# Nanobody mutations at the surface of 6-carboxy-5,6,7,8-tetrahydropterin synthase

The target is 6-carboxy-5,6,7,8-tetrahydropterin synthase from Candidatus Vesicomyosocius.

Target sequence, numbered from its first residue: MFVLKIVTDFASAHSLRNYPGDCSRLHGHNWQVEVMVGSKELNNNGIVIDFRDIKKQTKTVVKRLDHQYLNKIVPFDKLNPTSENLAKYFFDEVGRLININDVKVKAVTIWETSRVSVTYSQGDL

Starting nanobody, numbered sequentially along the chain: EVQLVESGGGLVQAGGSLRLSCAASGRTFSDYIMGWFRQAPGKERTFVARINDDGTLIYYADSVKGRFTISRDNAKNTVYLQMNSLKPEDTAIYYCAAFDINIPGGDFQYWGQGTQVTVSS

All structures and outcomes here are computed, none is measured, and whether any design really binds is unknown.

1. Design 1 carries G106→D in CDR3 of the starting nanobody. G106 has only a slight contact with the target's R96. The mutation is predicted to weaken binding, so the starting nanobody remains the working design. The model no longer places the binder with confidence. An acid near an arginine looks favorable on charge, so the contacts do not explain the loss; the added bulk where glycine had none may be the problem.

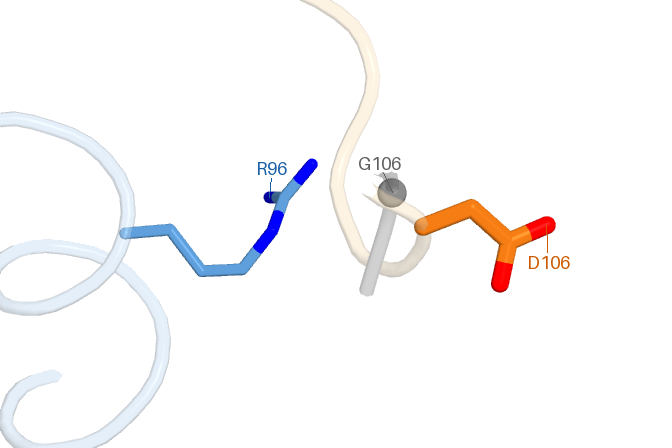
Close-up of G106→D beside target residue R96, with the old side chain gray, the new one orange and the target blue. These views use one predicted model apiece and draw its polar contacts as dashes; the description keeps to bonds found in a majority of the models.

2. Design 2 combines R50→K in CDR2 with G106→S in CDR3. In the working design, the R50 side chain hydrogen-bonds to the backbone of the target's R96 and L97, while G106 lightly touches R96. The pair underperforms in silico, and the working design stands. Again no reliable docked arrangement emerges. Lysine keeps the positive charge, so charge alone probably does not account for arginine's role, though the two mutations cannot be separated here.

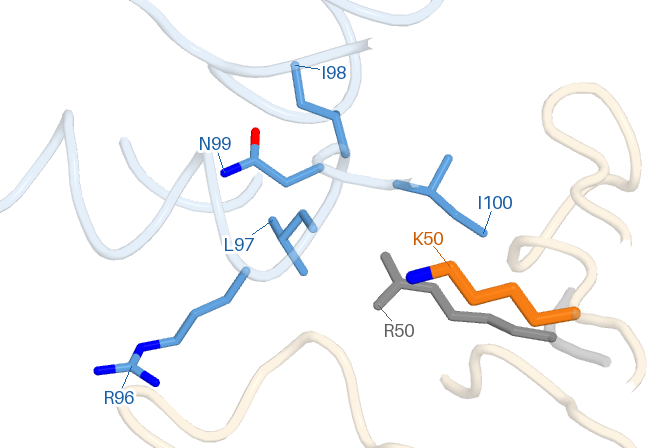
Close-up of R50→K with target residues R96, L97, I98, N99 and I100.

3. Design 3 combines two CDR2 mutations, R50→L/D54→Q. R50 makes the same hydrogen bonds to the target's backbone at R96 and L97, and D54 packs against the target's K56 and forms a salt bridge with it. The pair is predicted to bind much worse and is not carried forward. The model gives no trustworthy pose. Leucine cannot hydrogen-bond through its side chain and glutamine has no charge to offer K56, so either change could contribute.

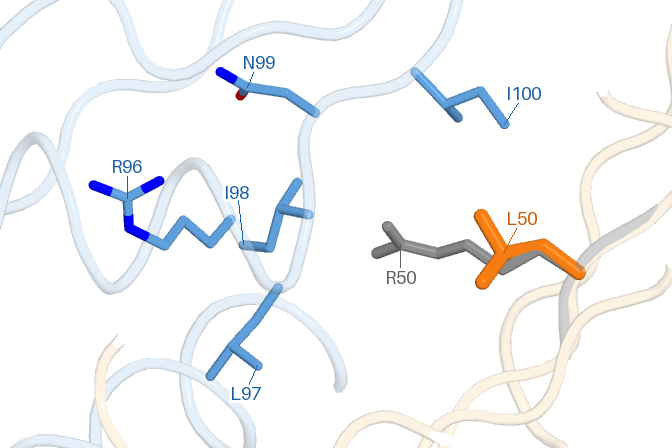
Close-up of R50→L, laid onto the earlier design's pose, with target residues R96, L97, I98, N99 and I100.

4. Design 4 carries Y59→G in CDR2. The Y59 side chain hydrogen-bonds to the backbone of the target's I98 and packs on its I100. The mutation is predicted to strengthen binding by a wide margin, and design 4 becomes the working design. G59 keeps only slight contacts with the target's I100 and N101. The contacts listed do not explain a gain from losing so many; relief of crowding by the large tyrosine ring is one possibility.

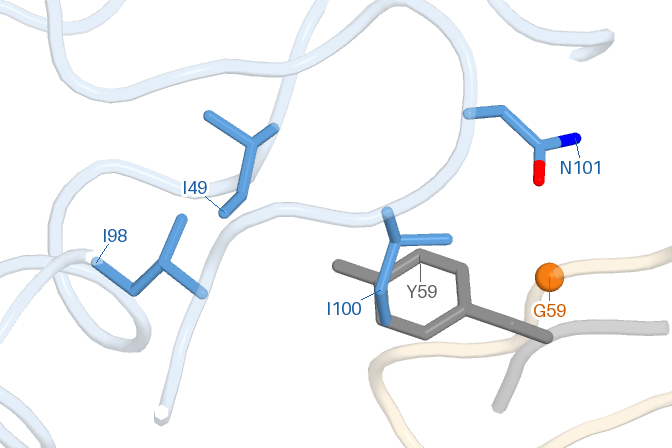
Close-up of Y59→G with target residues I49, I98, I100 and N101.

5. Design 5 carries R50→Y in CDR2. In the new working design, R50 packs on the target's I100. The mutation is expected to hurt binding badly, and the working design is unchanged. The binder's placement becomes uncertain. Tyrosine is aromatic and could in principle pack on an isoleucine, so the likelier loss is arginine's long, charged side chain.

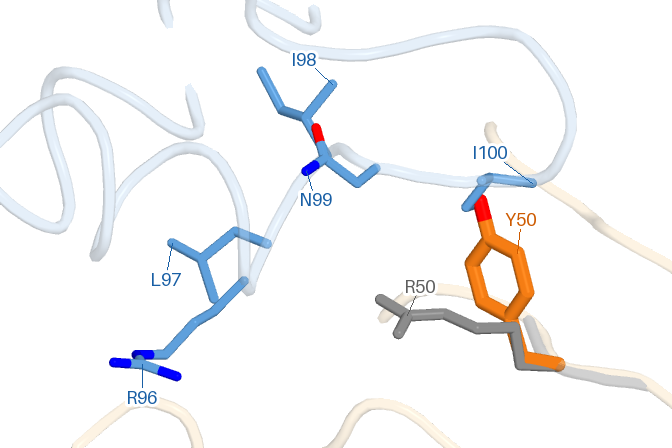
Close-up of R50→Y, laid onto the earlier design's pose, with target residues R96, L97, I98, N99 and I100.

6. Design 6 carries N52→R in CDR2. N52 sits at the edge of the interface, just reaching the target's Q57. By the model, the mutated design is far less likely to bind, and N52 is retained. R52 does gain a hydrogen bond to Q57, so the local contacts do not explain the result. The longer, charged side chain may cost more than that bond returns.

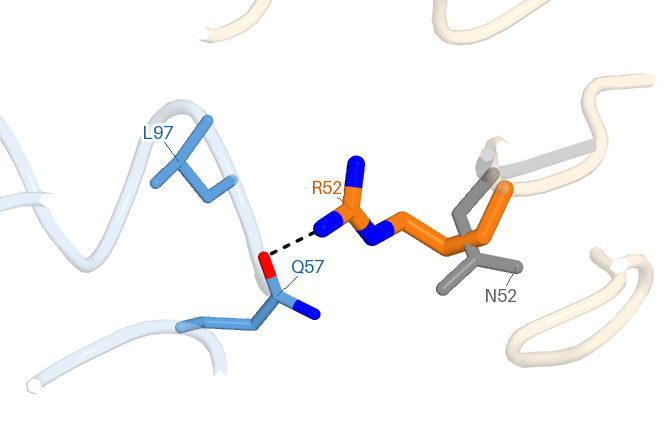
Close-up of N52→R with target residues Q57 and L97.

7. Design 7 combines R50→Y/D54→E, both in CDR2. R50 packs on the target's I100, and D54 forms a salt bridge with the target's K56. Together the mutations underperform the working design by a large margin in silico, and neither is kept. No dependable pose is found. Glutamate preserves the negative charge facing K56, and R50→Y alone already has a similarly large predicted cost, so the tyrosine is the likelier cause.

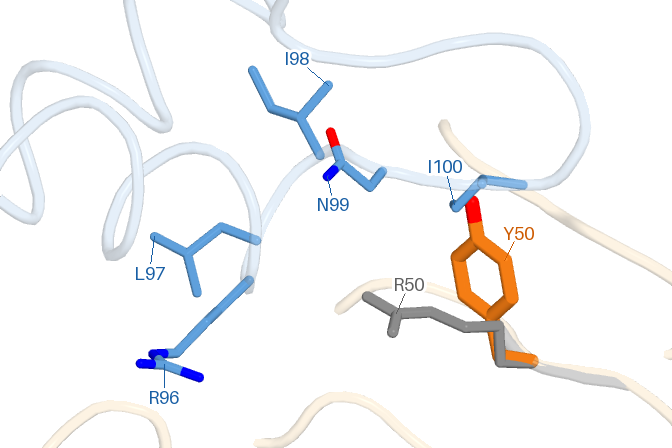
Close-up of R50→Y, laid onto the earlier design's pose, with target residues R96, L97, I98, N99 and I100.

8. Design 8 combines D54→E in CDR2 with G105→N in CDR3. D54 forms a salt bridge with the target's K56, and the backbone of G105 hydrogen-bonds to the target's E93. The pair is predicted to bind better, and design 8 becomes the working design. E54 keeps the salt bridge and also packs on K56; N105 keeps the backbone bond and adds a hydrogen bond to the target's R96. The binder's D53 gains a hydrogen bond to the target's Q57, while the backbone of Y60 loses one to N101. The added polar contacts may help, but the two mutations' shares are unknown.

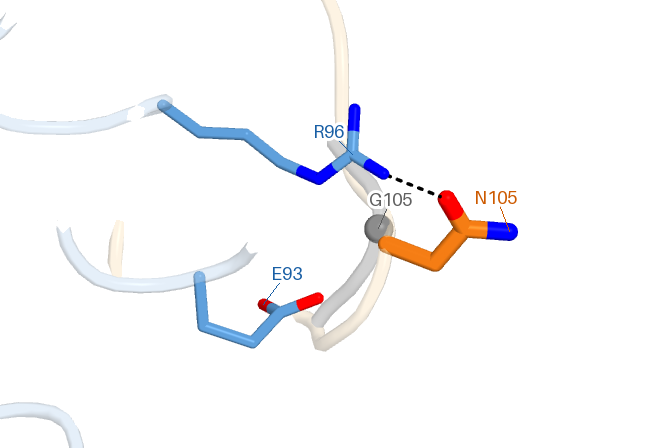
Close-up of G105→N with target residues E93 and R96.

9. Design 9 carries N102→S in CDR3. N102 makes slight contacts with the target's T60 and R64. The mutation is predicted to weaken binding, leaving the working design in place. S102 still grazes R64 but no longer reaches T60. The shorter side chain probably covers less of the target.

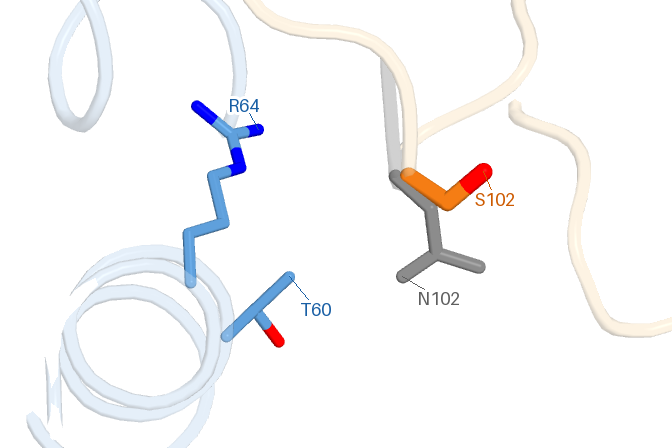
Close-up of N102→S with target residues T60 and R64.

10. Design 10 carries R50→L in CDR2, this time alone. The R50 side chain hydrogen-bonds to the backbone of the target's R96. The design is predicted to bind far worse, and R50 stays. The model is again unsure where the binder sits. Leucine's nonpolar side chain cannot replace the hydrogen bond, a likely part of the loss.

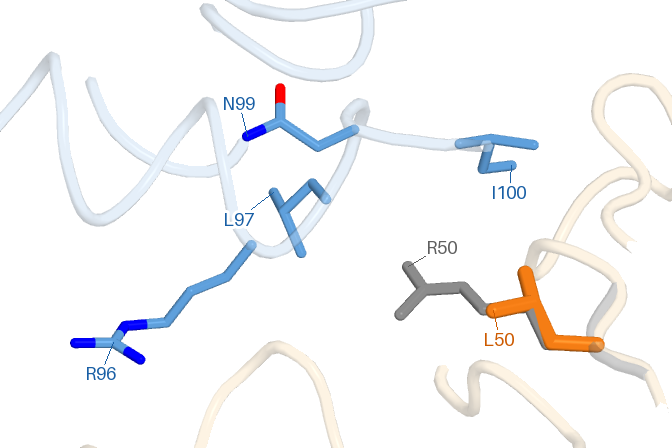
Close-up of R50→L, laid onto the earlier design's pose, with target residues R96, L97, N99 and I100.

11. Design 11 carries P104→F in CDR3. P104 packs on the target's R64. The mutation outperforms the working design in silico and is carried forward. F104 packs on the target's V74, P75, Y89 and E93 instead, and the backbone of the neighboring I103 gains a hydrogen bond to R64. The larger aromatic side chain likely covers more nonpolar surface than proline could.

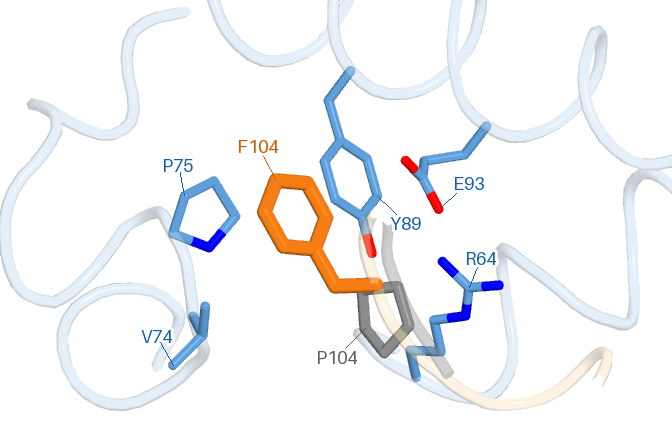
Close-up of P104→F with target residues R64, V74, P75, Y89 and E93.

12. Design 12 carries I33→E in CDR1. I33 packs on the target's L97. The mutation is expected to hurt binding, so I33 remains. E33 has only a marginal contact with L97. A charged side chain is a poor match for a nonpolar leucine, which probably explains the drop.

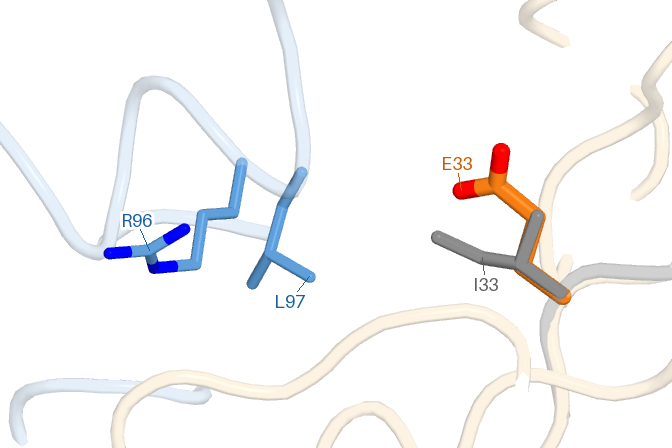
Close-up of I33→E with target residues R96 and L97.

13. Design 13 carries L57→I in CDR2. L57 packs on the target's I49, D53 and I98. Predicted binding is essentially unchanged, and the working design keeps its leucine. I57 holds those contacts and adds Q57 of the target. Elsewhere some contacts appear, but the salt bridge between the binder's D53 and the target's K56 is lost. The two side chains are similar in size and equally nonpolar, which fits the even result.

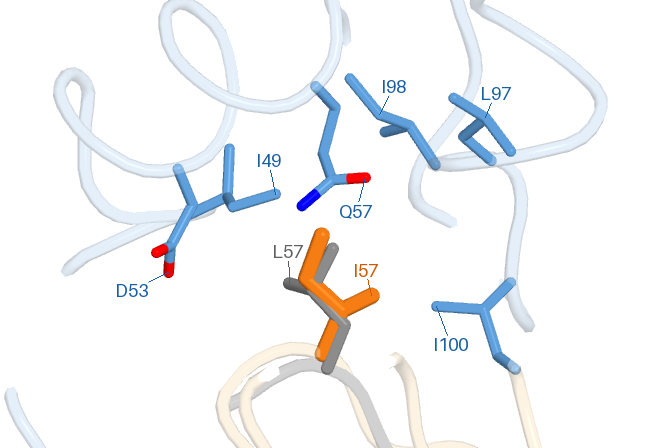
Close-up of L57→I with target residues I49, D53, Q57, L97, I98 and I100.

14. Design 14 carries N52→V in CDR2. N52 lightly touches the target's Q57. The mutation is predicted to weaken binding severely, and N52 is kept. V52 packs on Q57, and R50 packs on the target's I100, yet the binder's D53 loses its hydrogen bond to Q57 and E54 loses both its packing and its salt bridge with K56. Losing that charge pairing likely outweighs the added packing.

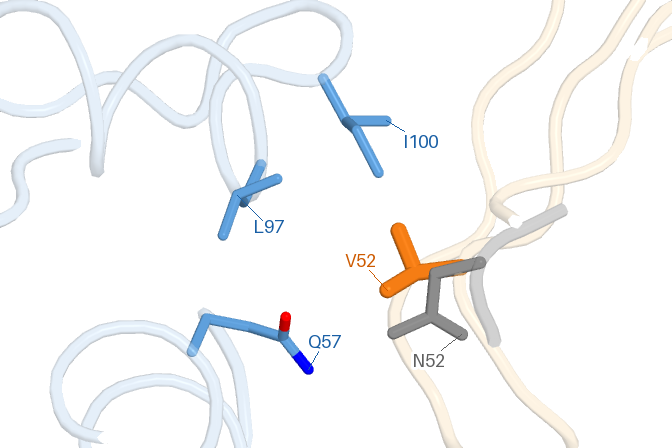
Close-up of N52→V with target residues Q57, L97 and I100.

15. Design 15 carries F99→S in CDR3. F99 has slight contacts with the target's R96 and L97. The mutated design is less likely to bind, by the model, and F99 stays. S99 hydrogen-bonds to R96, and the backbones of I103 and G106 do too, but I103 loses its backbone bond to R64 and N105 its bond to R96. E54 also comes near the target's like-charged D53. The small polar serine probably cannot replace the bulk of the aromatic ring.

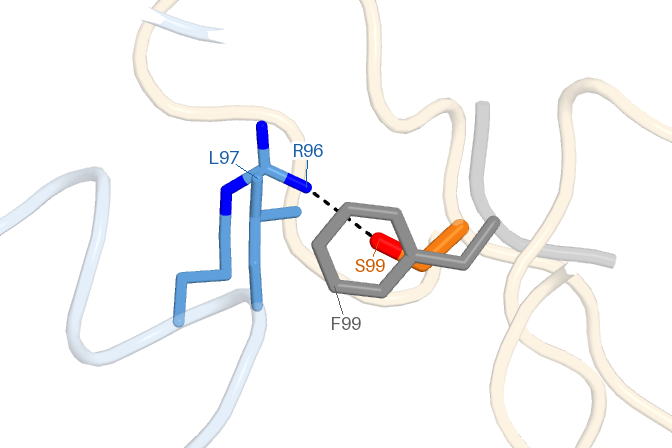
Close-up of F99→S with target residues R96 and L97.

The best design overall is design 11, predicted to bind far better than the starting nanobody. It carries D54→E/Y59→G/G105→N/P104→F.

Final sequence: EVQLVESGGGLVQAGGSLRLSCAASGRTFSDYIMGWFRQAPGKERTFVARINDEGTLIGYADSVKGRFTISRDNAKNTVYLQMNSLKPEDTAIYYCAAFDINIFNGDFQYWGQGTQVTVSS

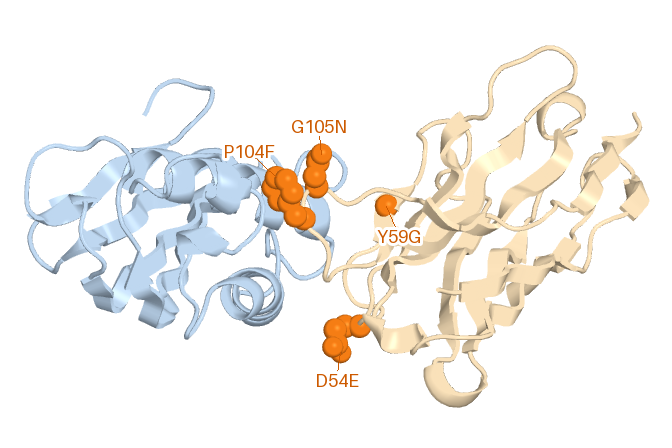
The whole final complex, with the target pale blue, the binder pale orange and the side chains that differ from the start shown as orange spheres.

**What this target wants from a binder**

The predictions favor arginine at binder position 50: lysine, leucine and tyrosine all fare worse, although lysine was tried only alongside G106→S. Near the target's K56, they favor acids at binder positions 53 and 54. Glutamate at 54 appears in the best design, but its own effect is not isolated, nor is that of asparagine at 105, which reaches R96.

Nonpolar side chains suit positions 33 and 57, where leucine and isoleucine are interchangeable at 57. Aromatic ones suit 99 and 104, the latter against the target's V74, P75 and Y89. Glycine is favored over tyrosine at 59.

The predictions advise against a charge at 33, arginine or valine at 52, serine at 99 or 102, and aspartate at 106. A new contact is no guarantee: both replacements at 52 gain one with the target's Q57 and still rank far lower.